Mutating a nanobody against Acorus calamus glutathione transferase

The target is glutathione transferase from Acorus calamus: MKEKKLKFDKAQIEKSERDLINVLEVYEQRLSKNRFLAGEEFTLADLSHLPNSHYIINKTDRGYLFSDRKNVSRWWKEISNRPSWKKVLSSGGNSN

The starting nanobody, numbered sequentially like the target, is: EVQLVESGGGLVQAGGSLRLSCVASGITVRDGQLAWYRQPPGNERDWVATIVDESTEYADSVKGRFTVSRDNAKNTLYLQMNSLEPEDTATYYCWDVTNLIWGQGTLVTVSS

Predicted complex (target, then binder):
């Protein structure tokens, strides 16, 4: 059971990584034209990405996927510094 | 403009203690979302700990042994490492989670 779970975890990681790269390429193109994902204002489209992007950047060695994309990097810096998100992080939302 | 400079690494005996420093410029450590990572020789970089405001989180392998703290007056992040084991041997890096900036790293070697 453990060996099967480890093989599934590796395959899921590789698939998730490919899916992430594809999503970030779409976002890079969209963010080259927009300040935020849905336009010039922060919306639920941006908000929904904060927890997962934080996990990837903060707990994995995959932060380069964001730093290698200049528009994604600009976007991340802006949304991750929002006071409401900092409040979530400081109240233990990230400790899970 | 943002820079992180680690220091305090060195050779230490198993069971010993060491405190690492990460001096920041271009950001304020008090307000930062900052992390420690480590890269064992020949391996990938592993997450160690993160601090945001008063909230800290640790990798399971270091819980109870390592402590992250700040000195806002010196704009410095610390990693206090106690009960060191040979498996803690690595280059330790400071990481800015929002600006996506690494420091240069400081080498810690734990001898048995």
């Amino acid at each position: 059971m453990k060996e099967k779970k480890l093989k599934f975890d590796k395959a899921q990681i590789e698939k998730s990584e490919r899916d992430l790269i594809n999503v970030l390429e779409v976002y890079e193109q969209r963010l080259s034209k927009n300040r935020f994902l849905a336009g010039e204002e922060f919306t639920l489209a941006d908000l929904s990405h904060l927890p997962n992007s934080h996990y990837i950047i903060n707990k994995t060695d995959r932060g380069y996927l964001f730093s290698d994309r200049k528009n994604v990097s600009r976007w991340w810096k802006e949304i991750s510094n929002r006071p409401s998100w900092k409040k979530v992080l400081s109240s233990g939302g990230n400790s899970n | 403009e943002v820079q992180l400079v680690e220091s305090g690494g060195g050779l230490v005996q198993a069971g010993g203690s060491l405190r690492l420093s990460c001096v920041a410029s271009g950001i304020t450590v008090r307000d930062g979302q900052l992390a420690w990572y480590r890269q064992p020789p020949g391996n990938e970089r592993d997450w160690v700990a993160t601090i945001v405001d008063e909230s800290t989180e640790y990798a399971d392998s270091v819980k109870g042994r390592f402590t992250v703290s700040r000195d806002n007056a010196k704009n410095t992040l610390y990693l206090q490492m106690n009960s060191l084991e040979p498996e803690d041997t690595a280059t330790y890096y400071c990481w800015d989670v929002t600006n996506l900036i690494w420091g240069q790293g400081t080498l810690v070697t734990v001898s048995s």

None of these binders has been made or tested, so every structure and binding effect is a prediction.

The first variant carries D31→E in CDR1, D53→G in CDR2 and V97→W in CDR3, and its predicted binding is far weaker than that of the starting design. Originally, binder D31 grazes target K86, D53 rests on target S90, and V97 lies against target N58 while its backbone hydrogen-bonds to W76. The variant has no reliable pose. Tryptophan may be too large for the valine's place, but the three effects cannot be separated.

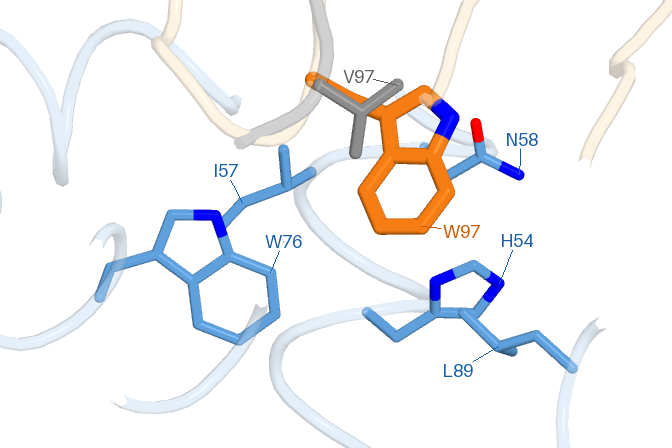
V97→W is shown near target I57, N58 and W76, with the old side chain gray, the new one orange and target residues blue. Throughout, dashed lines are the polar contacts of just the one model drawn; a bond that most other predictions lack is treated as absent in the text.

With G32→A in CDR1 and T56→V and Y58→D in CDR2, predicted affinity rises above that of the starting design. None of these positions touches the target steadily before or after, so the contacts do not explain the gain. All three mutations are kept in the best design so far.

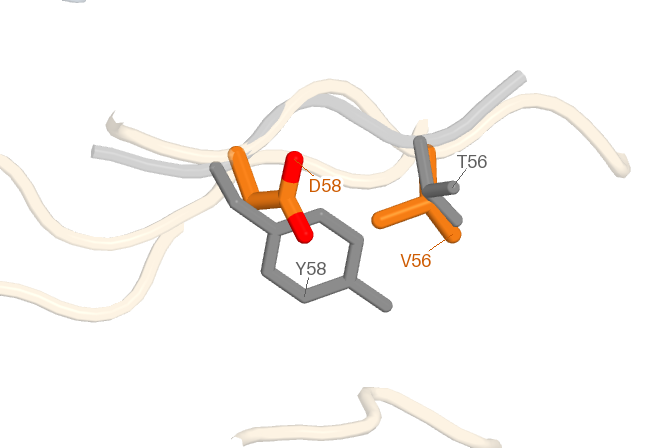
T56→V and Y58→D are shown, with no target residue close enough to draw.

Adding E57→Y, V97→L and T98→D is predicted to destabilize the complex greatly. In the best design so far, binder E57 forms a salt bridge with target K59, V97 meets target N58, and T98 lies against target S80 and N81. The variant cannot be placed with confidence, though tyrosine clearly lacks the charge that pairs with lysine. The mutations are dropped.

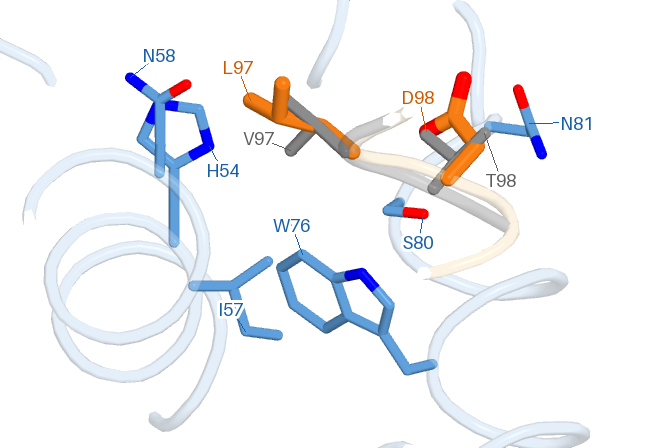
V97→L and T98→D are overlaid on the earlier pose, near target N58, W76, S80 and N81.

The modelled interaction also gets much weaker with T50→I, D53→W and W95→Q. Binder T50 normally hydrogen-bonds to target N58, while W95 covers target I57 and bonds to its backbone. No dependable pose emerges. Isoleucine lacks the hydroxyl, glutamine lacks the broad ring, and W53 adds bulk where aspartate meets target S90, so any of them could contribute.

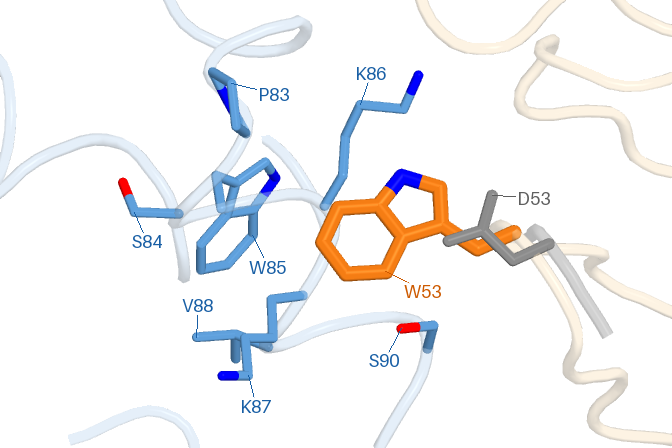
D53→W is overlaid on the earlier pose, near target K86, K87 and S90.

Computed binding goes down with D31→I and V52→Y. Binder V52 in CDR2 touches target L89, and the longer tyrosine keeps that contact while reaching H54 and hydrogen-bonding to H54 and N58. However, binder position 31 loses its backbone hydrogen bond to target K86, and binder D53 and S55 no longer press against target S90. These losses may outweigh the new bonds, and the pair is set aside.

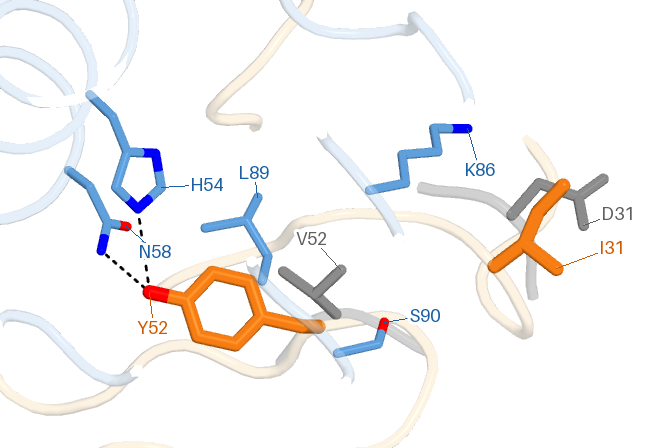
V52→Y and D31→I are shown with target H54, N58, K86, L89 and S90.

Predicted affinity falls sharply with V52→M and V97→I. Both larger side chains gain a neighbor, M52 reaching target H54 and I97 reaching target I57. Elsewhere, binder D31 loses its bond to target K86, and S55 its packing against target S90. Extra bulk may shift the nanobody enough to spoil the fit at other sites.

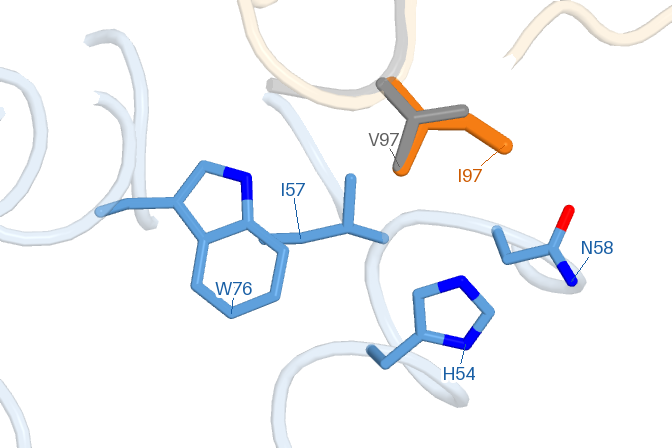
V97→I is shown with target H54, I57, N58 and W76.

Three smaller CDR2 residues, from V52→S, D53→S and S55→A, make predicted binding far weaker. Binder S52 still meets target L89, but S53 only brushes target S90, and A55 has no hydroxyl to bond to the S90 backbone. Farther away, framework R45 loses a backbone hydrogen bond to target D61, and T98 leaves target S80 and N81. Trimming this loop seems to disturb more than its own contacts.

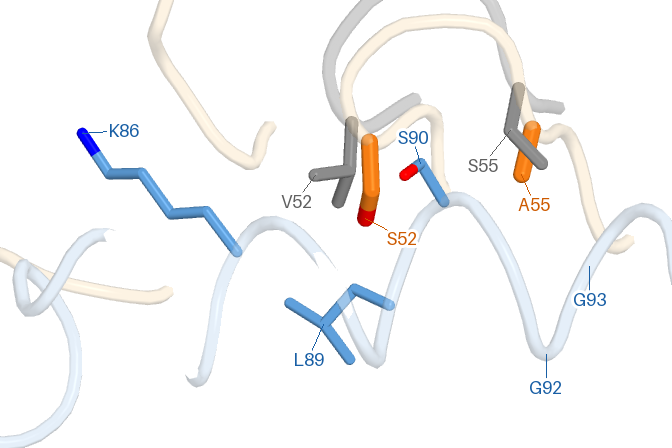
S55→A and V52→S are shown with target K86, L89 and S90.

Together, D53→L and T98→P are predicted to stabilize the complex. Leucine keeps the contact with target S90 and adds K86, whose long hydrocarbon stem can suit a nonpolar partner. Proline retains target N81 but gives up S80, and its ring may stiffen CDR3 in a useful shape. Neither can be credited alone, and both enter the best design so far.

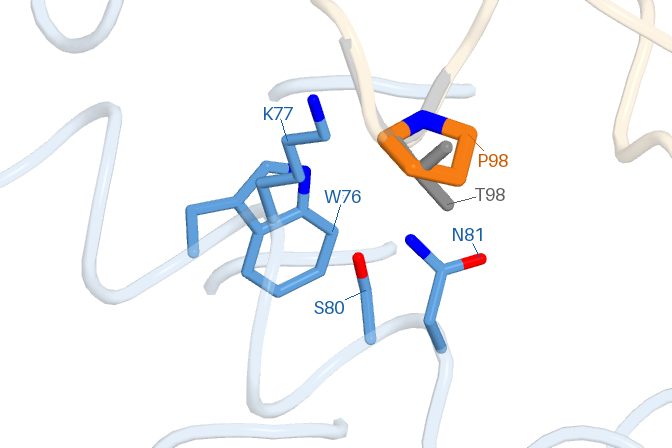
T98→P is shown with target W76, K77, S80 and N81.

On this new background, Q33→M, L53→F and L100→W send computed binding steeply down. Before mutation, Q33 in CDR1 hydrogen-bonds to the backbone of target S80, and L100 in CDR3 nestles among target I57, F66, S67, S73 and W76. The variant's placement is uncertain, but methionine cannot reproduce the amide's bond, and tryptophan may overfill this largely nonpolar pocket.

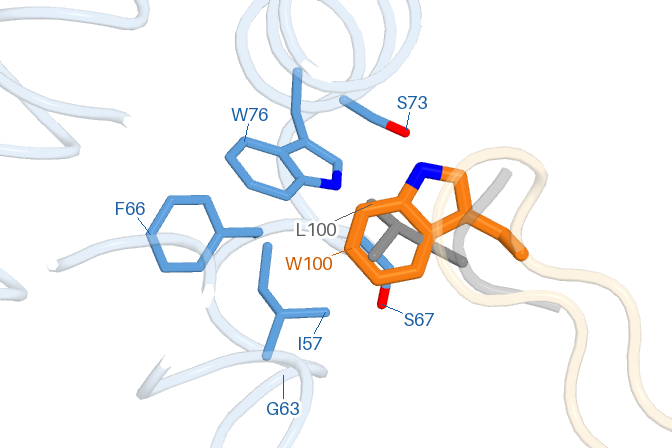
L100→W is shown among target I57, F66, S67, S73 and W76.

For V52→N, L53→F and L100→F, predicted binding is again much weaker. The mutations put a polar amide where valine meets target K86 and L89, and rigid rings in place of both leucines. With no trustworthy pose, a poor fit of phenylalanine in the pocket remains only one possible cause.

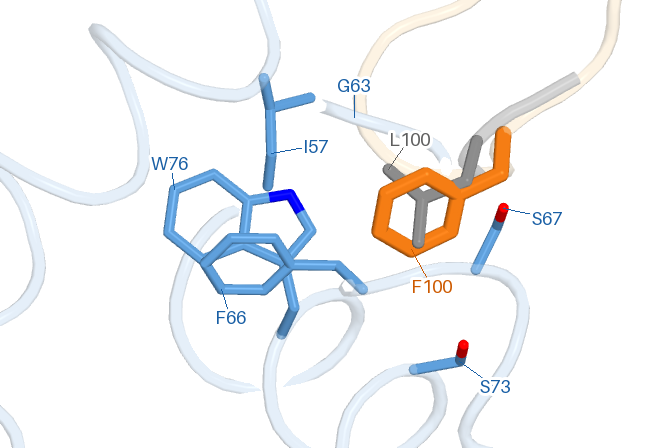
L100→F is shown among target I57, F66, S73 and W76.

The combination D31→E, Q33→N and L53→D makes the modelled interaction far weaker. Binder E31 preserves the backbone bond to target K86. N33, one carbon shorter than glutamine, loses the bond to target S80 and merely skims H54 and L89, suggesting that reach matters here. Binder D53 keeps target S90 but not K86, and binder R45 loses a salt bridge to target D61.

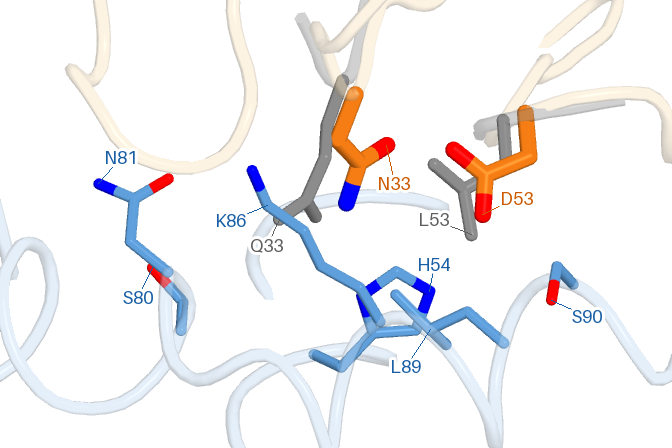
Q33→N and L53→D are shown with target H54, S80, K86, L89 and S90.

A large fall in predicted affinity follows V52→I, V97→A and L100→E. No convincing pose is found, so the explanation rests on the old contacts. Glutamate would bring a charge into the pocket lined by target I57, F66 and W76, where shedding water is costly. Alanine would also offer less surface to target N58.

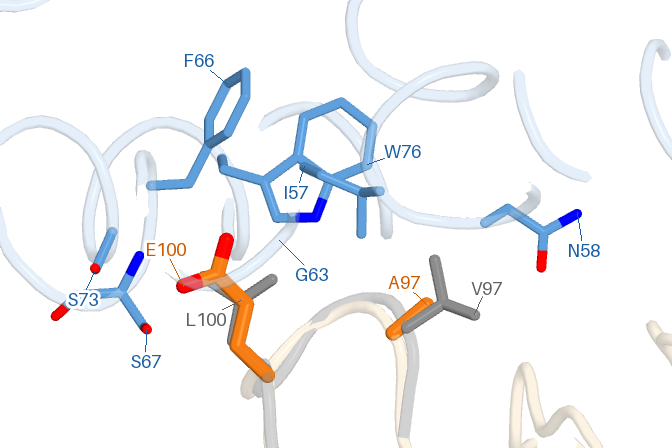
L100→E and V97→A are overlaid on the earlier pose, near target I57, N58, F66 and W76.

S55→F with L100→S is predicted to destabilize the complex severely, and the new contacts cannot be assigned. Phenylalanine removes the hydroxyl that binder S55 offers to the backbone of target S90. Serine at binder position 100 is small and polar, and would probably leave much of the leucine's pocket empty.

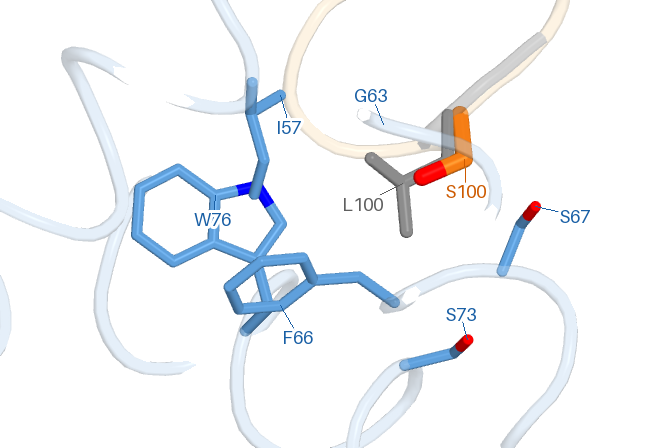
L100→S is overlaid on the earlier pose, among target I57, F66, S73 and W76.

Computed binding goes far down with Q33→E, V52→T and S55→G, leaving no reliable pose. Unlike glutamine, charged glutamate cannot donate a hydrogen bond, which may matter at the backbone of target S80. Threonine adds polarity beside target L89, and glycine removes the side chain that bonds to target S90.

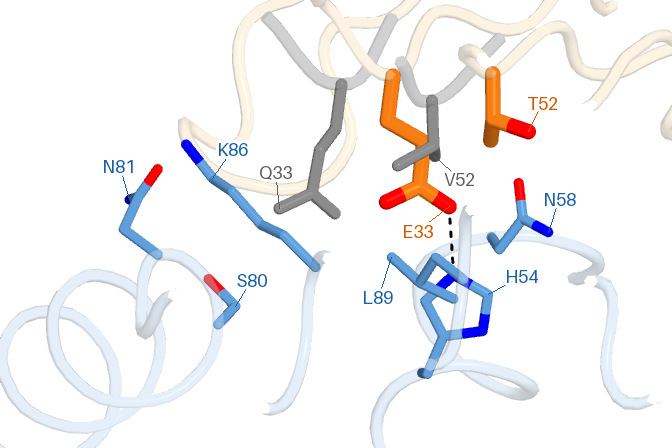
Q33→E and V52→T are shown with target H54, S80, K86 and L89.

With V52→Y and V56→A, the modelled interaction gets much weaker. This time tyrosine lies against target K86, L89 and S90, without hydrogen bonds to H54 or N58, and A56 loses valine's faint touch on target N94. The salt bridge from binder R45 disappears, as does the packing of binder S55 and P98. In this orientation the ring appears to unsettle the interface.

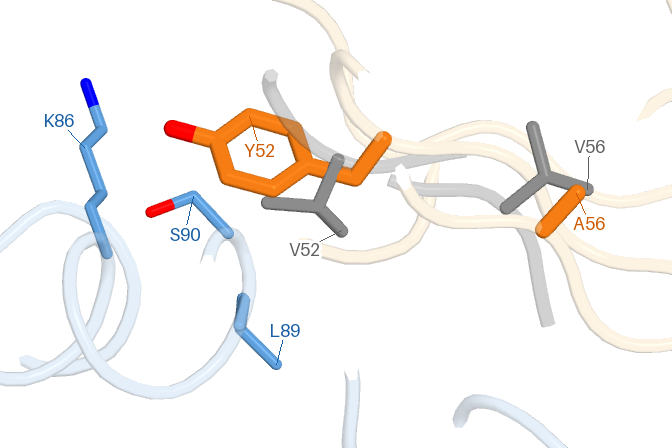
V52→Y and V56→A are shown with target K86, L89 and S90.

Predicted affinity falls a long way with T50→H, L53→I and W95→Y, and the bound arrangement is unclear. Histidine may crowd target N58 where the compact threonine fits, while tyrosine would not place a donor where tryptophan bonds to the backbone of target I57. Isoleucine also changes the shape presented to target K86 and S90.

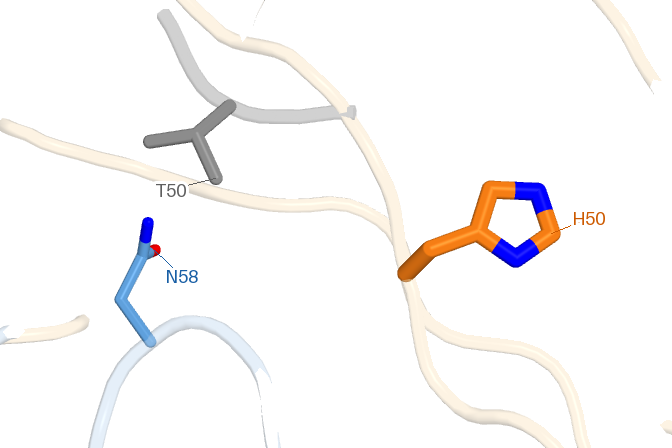
T50→H is overlaid on the earlier pose beside target N58.

L53→F, S55→P and L100→Q likewise give far weaker predicted binding, with no credible pose. Glutamine would place a polar amide against the target's nonpolar pocket. Proline would remove the hydroxyl that bonds to target S90 and constrain CDR2 near the bulkier F53. The best design so far remains the one that introduced L53 and P98.

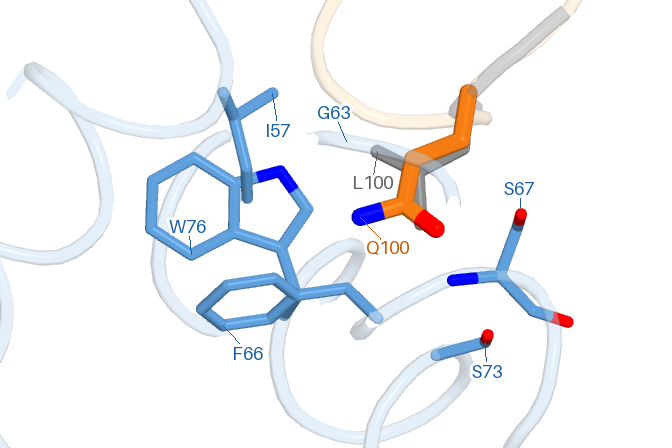
L100→Q is overlaid on the earlier pose, among target I57, F66, S73 and W76.

Combining V52→Y, L53→D and V56→A makes predicted binding stronger, and all three are kept. Binder Y52 hydrogen-bonds to target H54 and N58 and rests against H54 and L89. D53 only grazes target K86 and S90, as A56 does target G93 and N94. Binder Q33 gains contact with target L89, the backbone of binder E54 bonds to target S90, and binder S55 bonds to the L89 backbone, although the R45 salt bridge is lost.

This variant differs from the unfavorable V52→Y and V56→A pair only by L53→D, which isolates the benefit of aspartate in this setting. Since D53 hardly touches the target, it probably acts indirectly, letting the loop and tyrosine settle differently. The same mutation accompanies a large predicted loss alongside E31 and N33, so it is no general remedy.

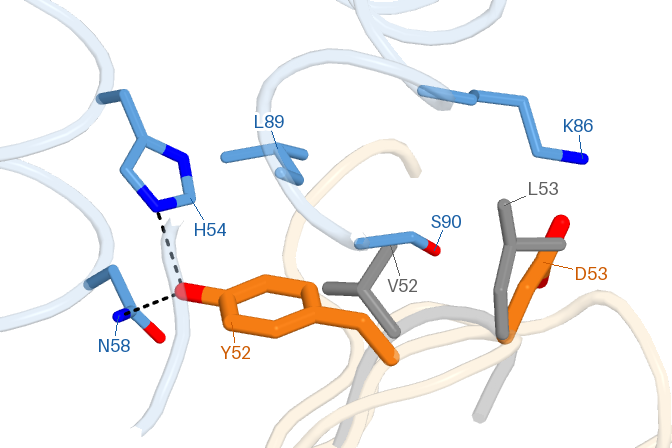
V52→Y and L53→D are shown with target H54, N58, K86, L89 and S90.

This variant is the best overall, with a confidently modelled interface and far stronger predicted binding than the start. It carries G32→A, V52→Y, T56→A, Y58→D and T98→P, with position 53 back at aspartate. Its sequence is: EVQLVESGGGLVQAGGSLRLSCVASGITVRDAQLAWYRQPPGNERDWVATIYDESAEDADSVKGRFTVSRDNAKNTLYLQMNSLEPEDTATYYCWDVPNLIWGQGTLVTVSS

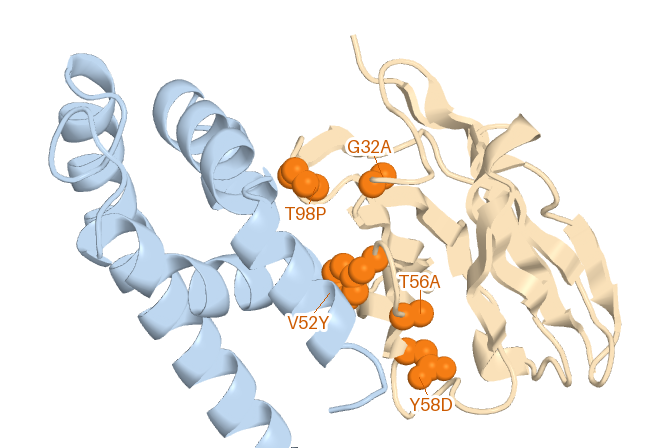
The whole complex is shown with the target pale blue, the binder pale orange and side chains that differ from the start as orange spheres.

The predictions favor a binder that surrounds target residues I57 to R62. Framework Y37 and W47 bond to that backbone, binder R45 meets target D61, and binder E44 and E57 pair with target R62 and K59, though the framework residues are never varied. The favored designs keep a small hydroxyl side chain at binder position 50, tryptophan at 95, compact valine at 97 and glutamine at 33, long enough to reach target S80. They also keep leucine at 100 for the pocket around target F66 and W76. Aromatic, polar and charged replacements there all fare poorly, although always alongside other mutations.

Near target H54, L89 and S90, the predictions favor binder Y52 together with D53 and a hydrogen-bonding serine at 55, in a design that also has A56 and P98. They argue against pairing Y52 with L53, stripping out hydrogen-bond donors, and adding bulk that gains a local contact at the expense of the wider fit.